Student: The target is an HTH LytTR-type domain-containing protein from Runella.

Target sequence: MMNTYSFPLSTLGLPNLMIQTSDGKRPVNISEIVFLESARNYTFAYLTDGSRVITSKTIGIFESPFAKHGFIRINKSIIANLSYITESCKNEGYAIRLLNGQWHTCSRRRTSKVKKVIKQLKTL

Starting nanobody, numbered sequentially: QVQLVESGGGLVQPGRSLRLSCAASGYTFIIGKMAWYRQAPGKQRELVASIGVLGEADYADSVKGRFTISRDNGKNTVYLQMNSLKPEDTAVYYCNVYAYNYWGQGTQVTVSS

The two are predicted to dock like this:
């Protein structure tokens, strides 16, 4: 059975992602999400507690709505939460490290935007 | 390795203000979502306020309107401005990276006449 969720947008705070589970609906605040990862026709959301949830939606659906809440797409498979980027590295490309310790390479066409956003964060 | 150092606590009279600071070091980049917690003697730690990397803040009901969380990403520092202090605000205040992997040692705030 596929997990189904709604995408409510809070008017005064960070939105919750409502996930349907076998025990009923469960709210997941998007601040609990470290990153989203594409898996063919569905998307995993990796949470700060080390768990993950699954949605039936493709990752592209999340890019625009999540961008205004501090997320950025870094490649075709990953949308990262800026609050959980811990390191970056320039090598034969550009990569970022997330709270779970994993490194992810930014795609070439997205690298300029990702670098610009990260630079702007340091001035806030 | 990330280290967090809280400062700014002290003994103050009711109605007065304090400003706490939490400086993070050991980062090669930016600090993530940060939070202030407090723990009074014999009580469990409770969330006071949190702030994301873009400055989005959230507060416990008991401090809304009196406390303000802010951050300076250039200094990797988070602040808690505490106005209109009450005796029930007496506690050790801890800063924390939201994922609970990094905690400071705390700073004592005592509100008493």
């Amino acid at each position: 059975m596929m997990n189904t969720y709604s995408f409510p947008l809070s008017t005064l705070g960070l939105p919750n992602l409502m996930i349907q589970t076998s025990d009923g609906k469960r709210p997941v605040n998007i601040s609990e999400i470290v990153f989203l990862e594409s898996a063919r026709n569905y998307t995993f959301a990796y949470l700060t507690d080390g768990s993950r949830v699954i949605t039936s939606k493709t990752i592209g659906i999340f890019e625009s709505p999540f961008a205004k809440h501090g997320f950025i797409r870094i490649n075709k498979s990953i949308i990262a939460n800026l609050s959980y980027i811990t390191e970056s590295c320039k090598n034969e490309g550009y990569a970022i490290r997330l709270l779970n310790g994993q490194w992810h390479t930014c795609s070439r066409r997205r690298t300029s935007k990702v670098k610009k956003v990260i630079k702007q964060l340091k001035t806030l | 390795q990330v280290q967090l150092v809280e400062s700014g606590g002290g003994l103050v009279q009711p109605g007065r203000s304090l400003r706490l600071s939490c400086a993070a070091s050991g980062y090669t980049f930016i600090i993530g979502k940060m939070a202030w917690y407090r723990q009074a003697p014999g009580k469990q730690r409770e969330l006071v306020a949190s702030i994301g990397v873009l400055g989005e803040a959230d507060y416990a009901d008991s401090v809304k309107g009196r406390f303000t969380i802010s951050r300076d990403n250039g200094k990797n520092t988070v602040y808690l401005q505490m106005n209109s202090l009450k005796p029930e605000d007496t506690a050790v205040y801890y800063c924390n990276v939201y994922a609970y992997n990094y905690w400071g040692q705390g700073t004592q705030v005592t509100v008493s006449s």

Tutor: Every structure, gain, loss and neutral effect here is computed rather than measured.

Student: Would Gly52Arg with Tyr98Phe be expected to raise or lower binding?

Tutor: Lower it, most likely, with no reliable pose. The binder's Gly52, in CDR2, grazes target Ser83, and its Tyr98, in CDR3, rests on target Tyr84. Arginine adds bulk and phenylalanine removes a hydroxyl, and either could be responsible.

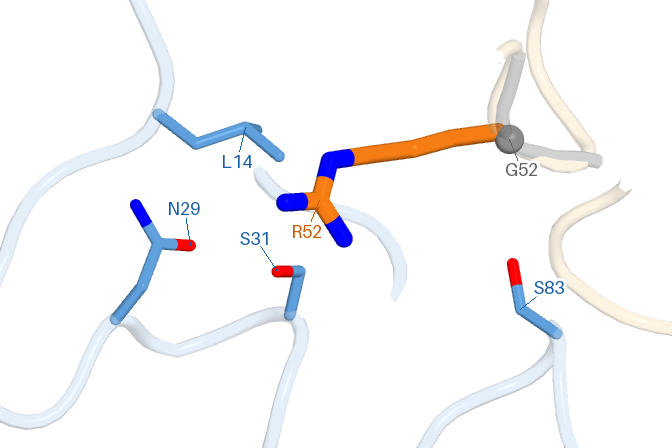
Gly52Arg overlaid on the earlier pose near Leu14 and Ser83, with the old side chain gray, the new orange and target residues blue. The close-ups each come from a single predicted structure, whose polar contacts are dashed; the text goes by what most predictions agree on, which may be fewer bonds.

Student: If Tyr100Arg is made, does binding suffer?

Tutor: No, predicted binding improves. Tyr100 in CDR3 has no consistent partner, whereas arginine lies against the target's Thr86 and Leu99, perhaps helped by its long, flexible chain. This design becomes the current lead.

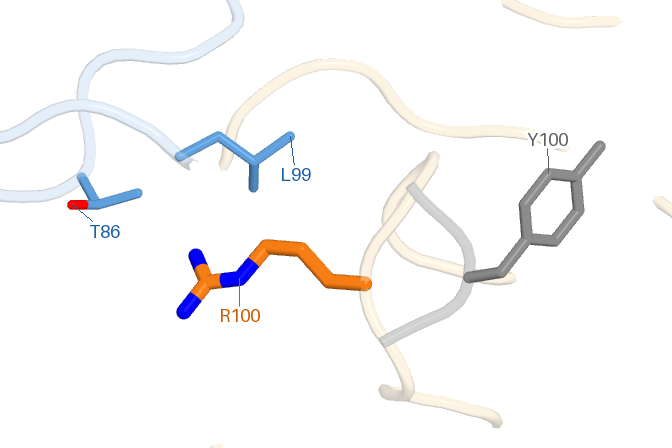
Tyr100Arg with target Thr86 and Leu99.

Student: What verdict would you give Ile30Tyr with Gly32Ile?

Tutor: Very unfavourable; predicted binding falls sharply, and no dependable pose emerges. In the lead's CDR1, Ile30 meets the target's helical Leu121 and Lys122, while Gly32 brushes Ser83. Both swaps add bulk, so crowding at either site is possible.

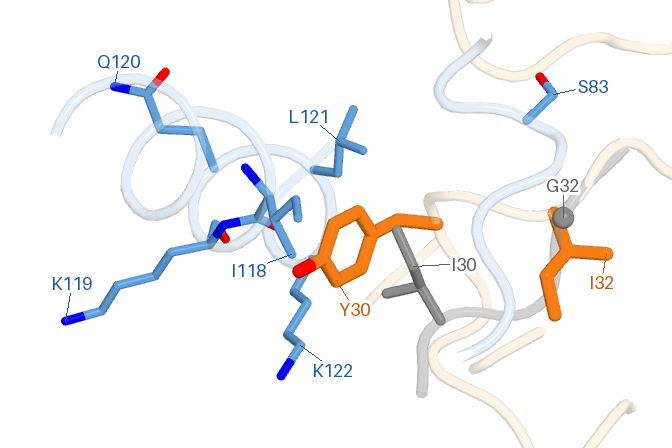
Ile30Tyr and Gly32Ile overlaid on the earlier pose, with target Ser83, Leu121 and Lys122.

Student: Does Arg100Gln weaken or strengthen the grip?

Tutor: Neither; the modelled grip is essentially unchanged. Glutamine keeps the contact with target Leu99 and gives up Thr86, suggesting that positive charge is dispensable here. The current lead keeps arginine.

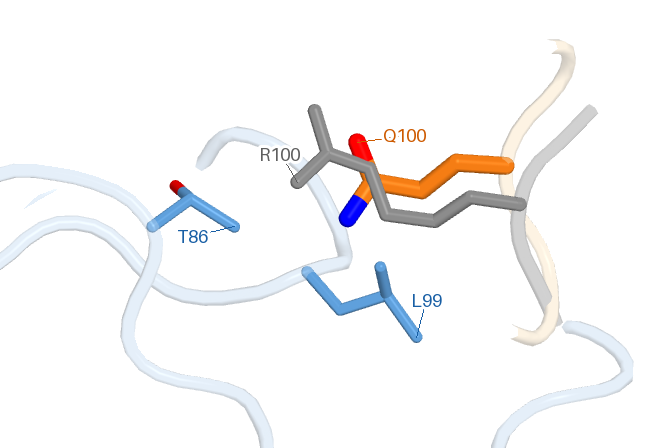
Arg100Gln with target Thr86 and Leu99.

Student: Should Val53Leu with Leu54Ser raise or lower binding?

Tutor: Lower it greatly, by prediction, leaving the pose uncertain. The lead's Val53 nestles against target Leu82, Ser83 and Leu121, with a backbone hydrogen bond to Ser83. Its Leu54 covers target Gly70 and Leu121. Leucine may overfill the first site, or serine may leave greasy surface uncovered at the second.

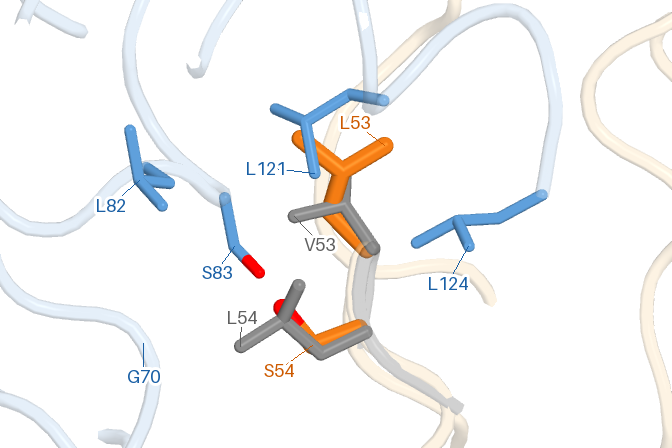
Val53Leu and Leu54Ser overlaid on the earlier pose, with target Gly70, Leu82, Ser83 and Leu121.

Student: Would binding suffer with Arg100Met?

Tutor: Yes, badly, in the prediction. No trustworthy pose replaces the one where arginine meets target Thr86 and Leu99. Since glutamine is tolerated, a long chain may need a polar tip here, though the contacts don't explain so large a drop.

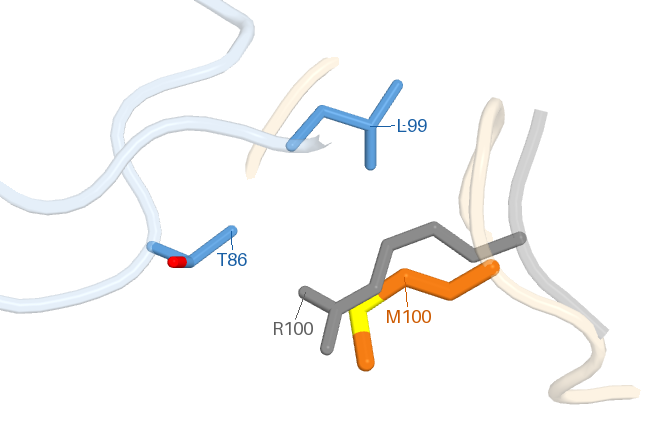
Arg100Met overlaid on the earlier pose, with target Thr86 and Leu99.

Student: What is your verdict on Phe29Leu with Gly32Ser?

Tutor: Strongly unfavourable; computed binding drops far, with no clear placement. The lead's Phe29, in CDR1, spans target Ile85, Thr86, Glu87 and Ile118. Leucine may cover that patch less well than a ring, or serine may fit poorly where Gly32 approaches Ser83.

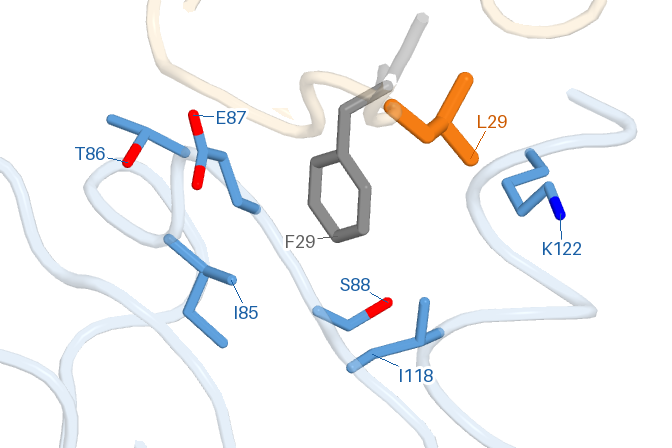
Phe29Leu with target Ile85, Thr86, Glu87 and Ile118.

Student: Does Gly52Ser alone weaken or strengthen the grip?

Tutor: Weakens it, as modelled, and the pose becomes doubtful. Glycine only skims target Ser83, so its value may lie in leaving room or allowing a backbone shape that even serine resists.

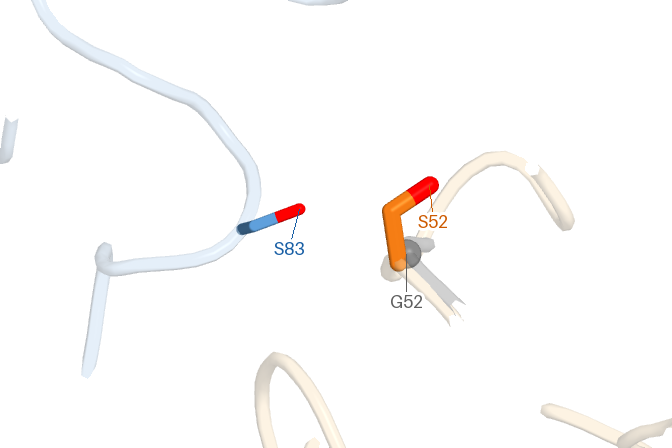
Gly52Ser with target Ser83.

Student: Would you expect Tyr98Glu with Arg100Thr to raise or lower binding?

Tutor: Lower it, most likely. The smaller replacements hardly reach target Tyr84 and Leu99, and the Thr86 contact goes. The binder also shifts, costing its Lys33 a backbone hydrogen bond to target Ser83 and packing against Tyr84. CDR3 may help seat the other loops, but neither swap can be singled out.

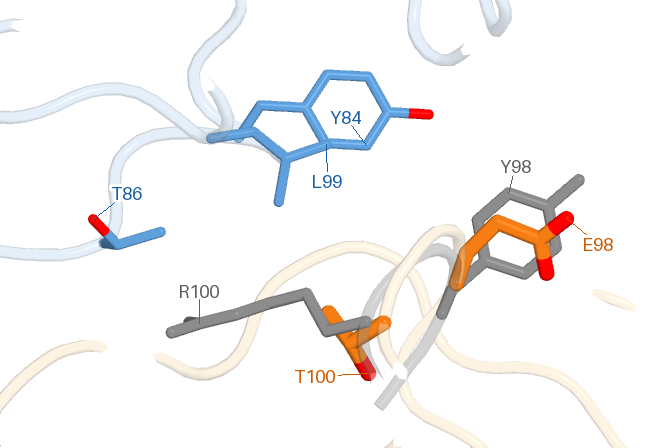
Tyr98Glu and Arg100Thr with target Tyr84, Thr86 and Leu99.

Student: If Lys33Arg is made, does binding suffer?

Tutor: No, predicted binding improves greatly. Like lysine, this CDR1 arginine bonds backbone to backbone with target Ser83 and leans on Tyr84. Elsewhere, binder Tyr98 gains contact with target Glu32, while binder Gly74 loses a backbone bond to target Lys122. Arginine's flat tip may suit the aromatic ring, but the contacts don't explain the size of the gain. This is now the current lead.

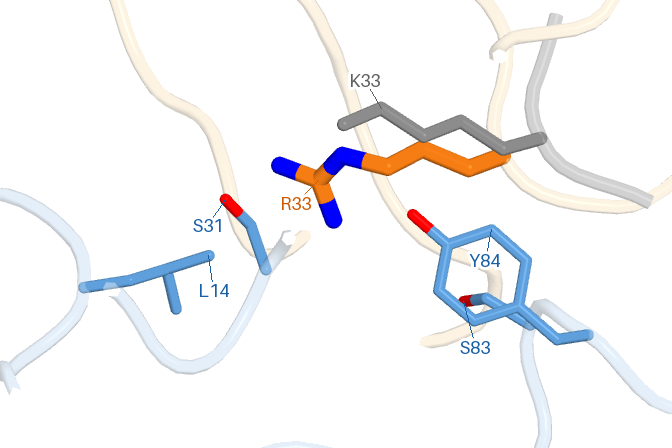
Lys33Arg with target Ser83 and Tyr84.

Student: How would you judge Gly52Glu?

Tutor: Very unfavourable; expected binding plunges, and the binder has no convincing pose. Small, positive and negative replacements have all appeared in poorer designs, so space beside target Ser83 or backbone shape seems a likelier constraint than charge.

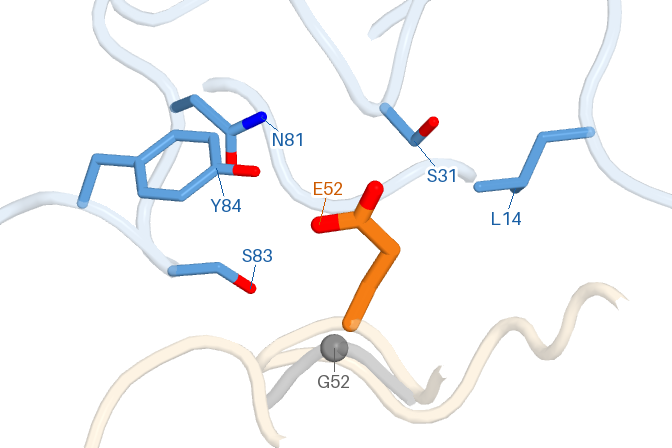
Gly52Glu overlaid on the earlier pose, with target Leu14, Ser83 and Tyr84.

Student: Does Ile30Tyr with Ala57Trp weaken or strengthen the grip?

Tutor: Strengthens it, by prediction. Tyr30 keeps isoleucine's contacts with target Ile118, Leu121 and Lys122, and adds packing on Leu82 and a hydrogen bond to its backbone. In CDR2, alanine scarcely reaches target Gly13 and Leu14, whereas tryptophan's broad ring spreads over Phe7, Thr11, Leu12 and Gly13.

The pose moves: binder Phe29 gains target Lys122, binder Leu54 leaves Leu121, and binder Asn73 loses its hydrogen bonds to the backbones of Leu121 and Leu124. Neither swap earns sole credit, and both enter the current lead. Tyrosine's fit here casts suspicion on Gly32Ile in the earlier pairing.

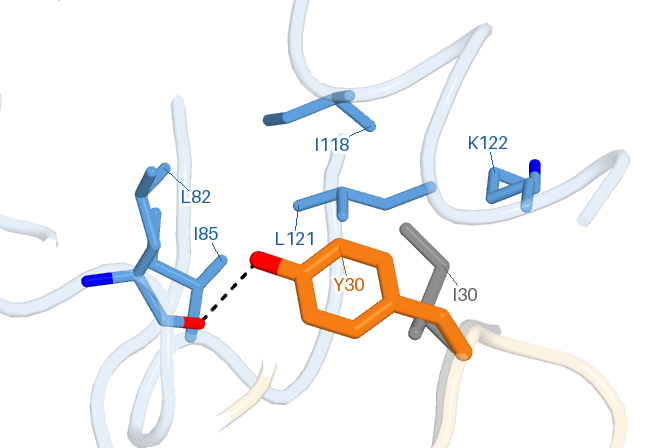
Ile30Tyr with target Leu82, Ile118, Leu121 and Lys122.

Student: Should Gly32His raise or lower binding?

Tutor: Lower it sharply, most likely, with no credible pose. This swap isolates binder position 32, which lightly contacts target Ser83. Together with the isoleucine and serine designs, it suggests that a side chain crowds this spot or distorts CDR1.

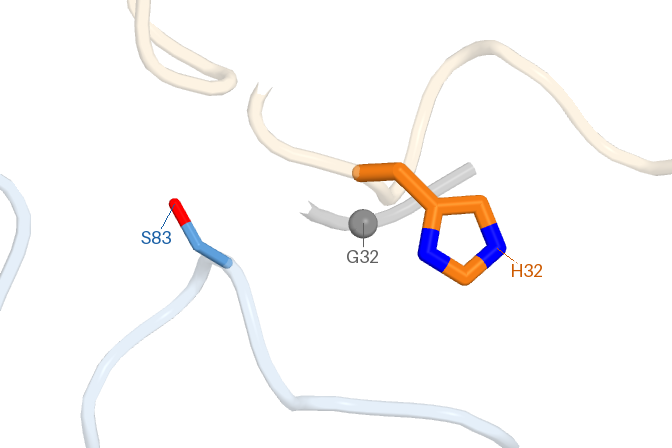
Gly32His with target Ser83.

Student: Would binding suffer with Asp58Leu?

Tutor: No, it is predicted to hold steady. The CDR2 aspartate grazes target Asn29 and Ser31, while leucine settles against both and Leu14 as the pose shifts. Added contact brings no clear gain, perhaps because this patch is partly polar. The current lead keeps Asp58.

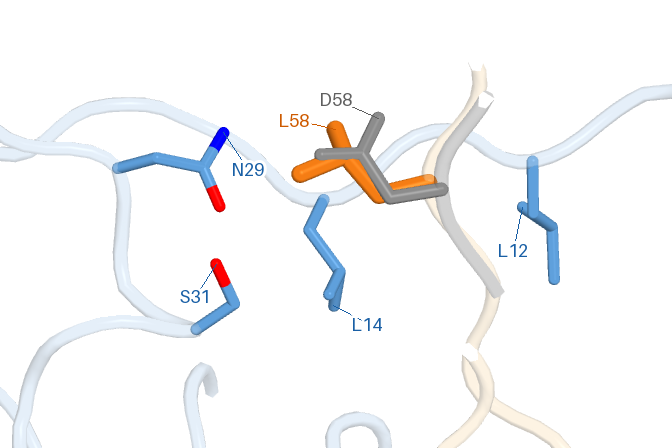
Asp58Leu with target Leu14, Asn29 and Ser31.

Student: What verdict would you give Phe29Arg?

Tutor: Strongly unfavourable; modelled binding falls a long way. Phenylalanine bridges the target's Ile85 to Ser88 stretch and the helix bearing Ile118 and Lys122. Arginine retains only Glu87, and the binder shifts. An opposite charge apparently cannot replace the ring's packing.

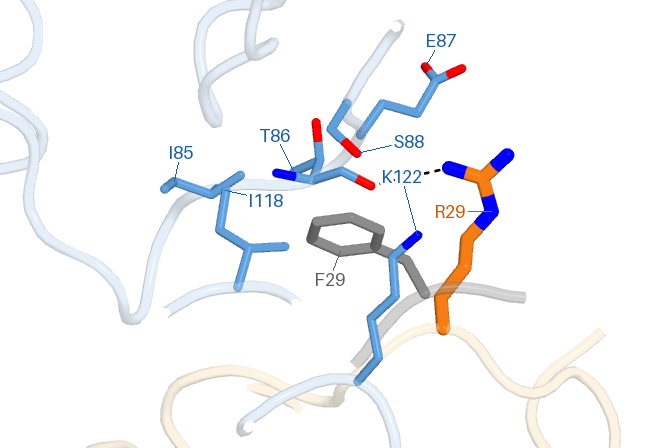
Phe29Arg with target Ile85, Glu87, Ile118 and Lys122.

Student: Does Phe29Asn weaken or strengthen the grip?

Tutor: Weakens it, in the prediction. The pose moves, and asparagine makes only glancing contact with most of phenylalanine's partners. It is probably too small and polar to fill the space by target Ile85 and Ile118, so Phe29 stays.

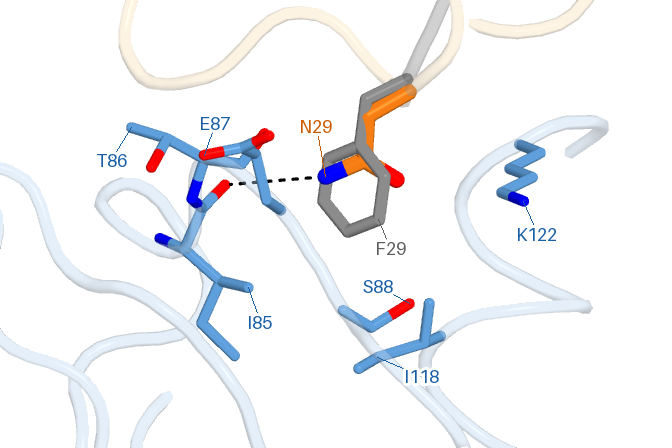
Phe29Asn with target Ile85, Glu87, Ile118 and Lys122.

Student: Which design is best overall?

Tutor: The one carrying Ile30Tyr, Lys33Arg, Ala57Trp and Tyr100Arg. It is predicted to bind far better than the start, with a confidently modelled interface.

Final sequence: QVQLVESGGGLVQPGRSLRLSCAASGYTFYIGRMAWYRQAPGKQRELVASIGVLGEWDYADSVKGRFTISRDNGKNTVYLQMNSLKPEDTAVYYCNVYARNYWGQGTQVTVSS

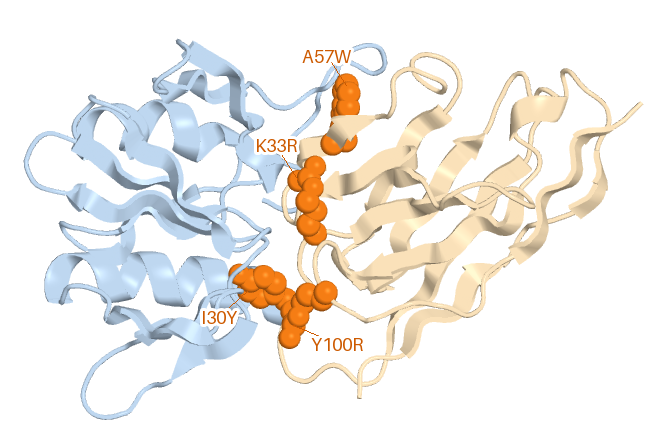
The final complex, with the target pale blue, the binder pale orange and side chains changed from the start as orange spheres.

Student: What does this target want from a binder?

Tutor: The predictions favour aromatic rings on its hydrophobic patches: binder Phe29 by target Ile85 and Ile118 and, as a jointly introduced pair, Tyr30 by Leu82 and Leu121 and Trp57 by Phe7 and Leu12.

Around target Ser83 and Tyr84, they favour arginine at binder position 33, with its backbone hydrogen bond. They also support keeping the binder's hydrophobic Val53 and Leu54, and its Tyr98, which finally hydrogen-bonds to target Glu32, though these are only varied in pairs. Binder position 100, beside target Leu99, suits a long polar side chain such as arginine or glutamine, while position 58 accepts aspartate or leucine.

They argue against replacing the binder's Gly32 or Gly52, putting methionine at 100, or trading the ring at 29 for a polar or charged side chain.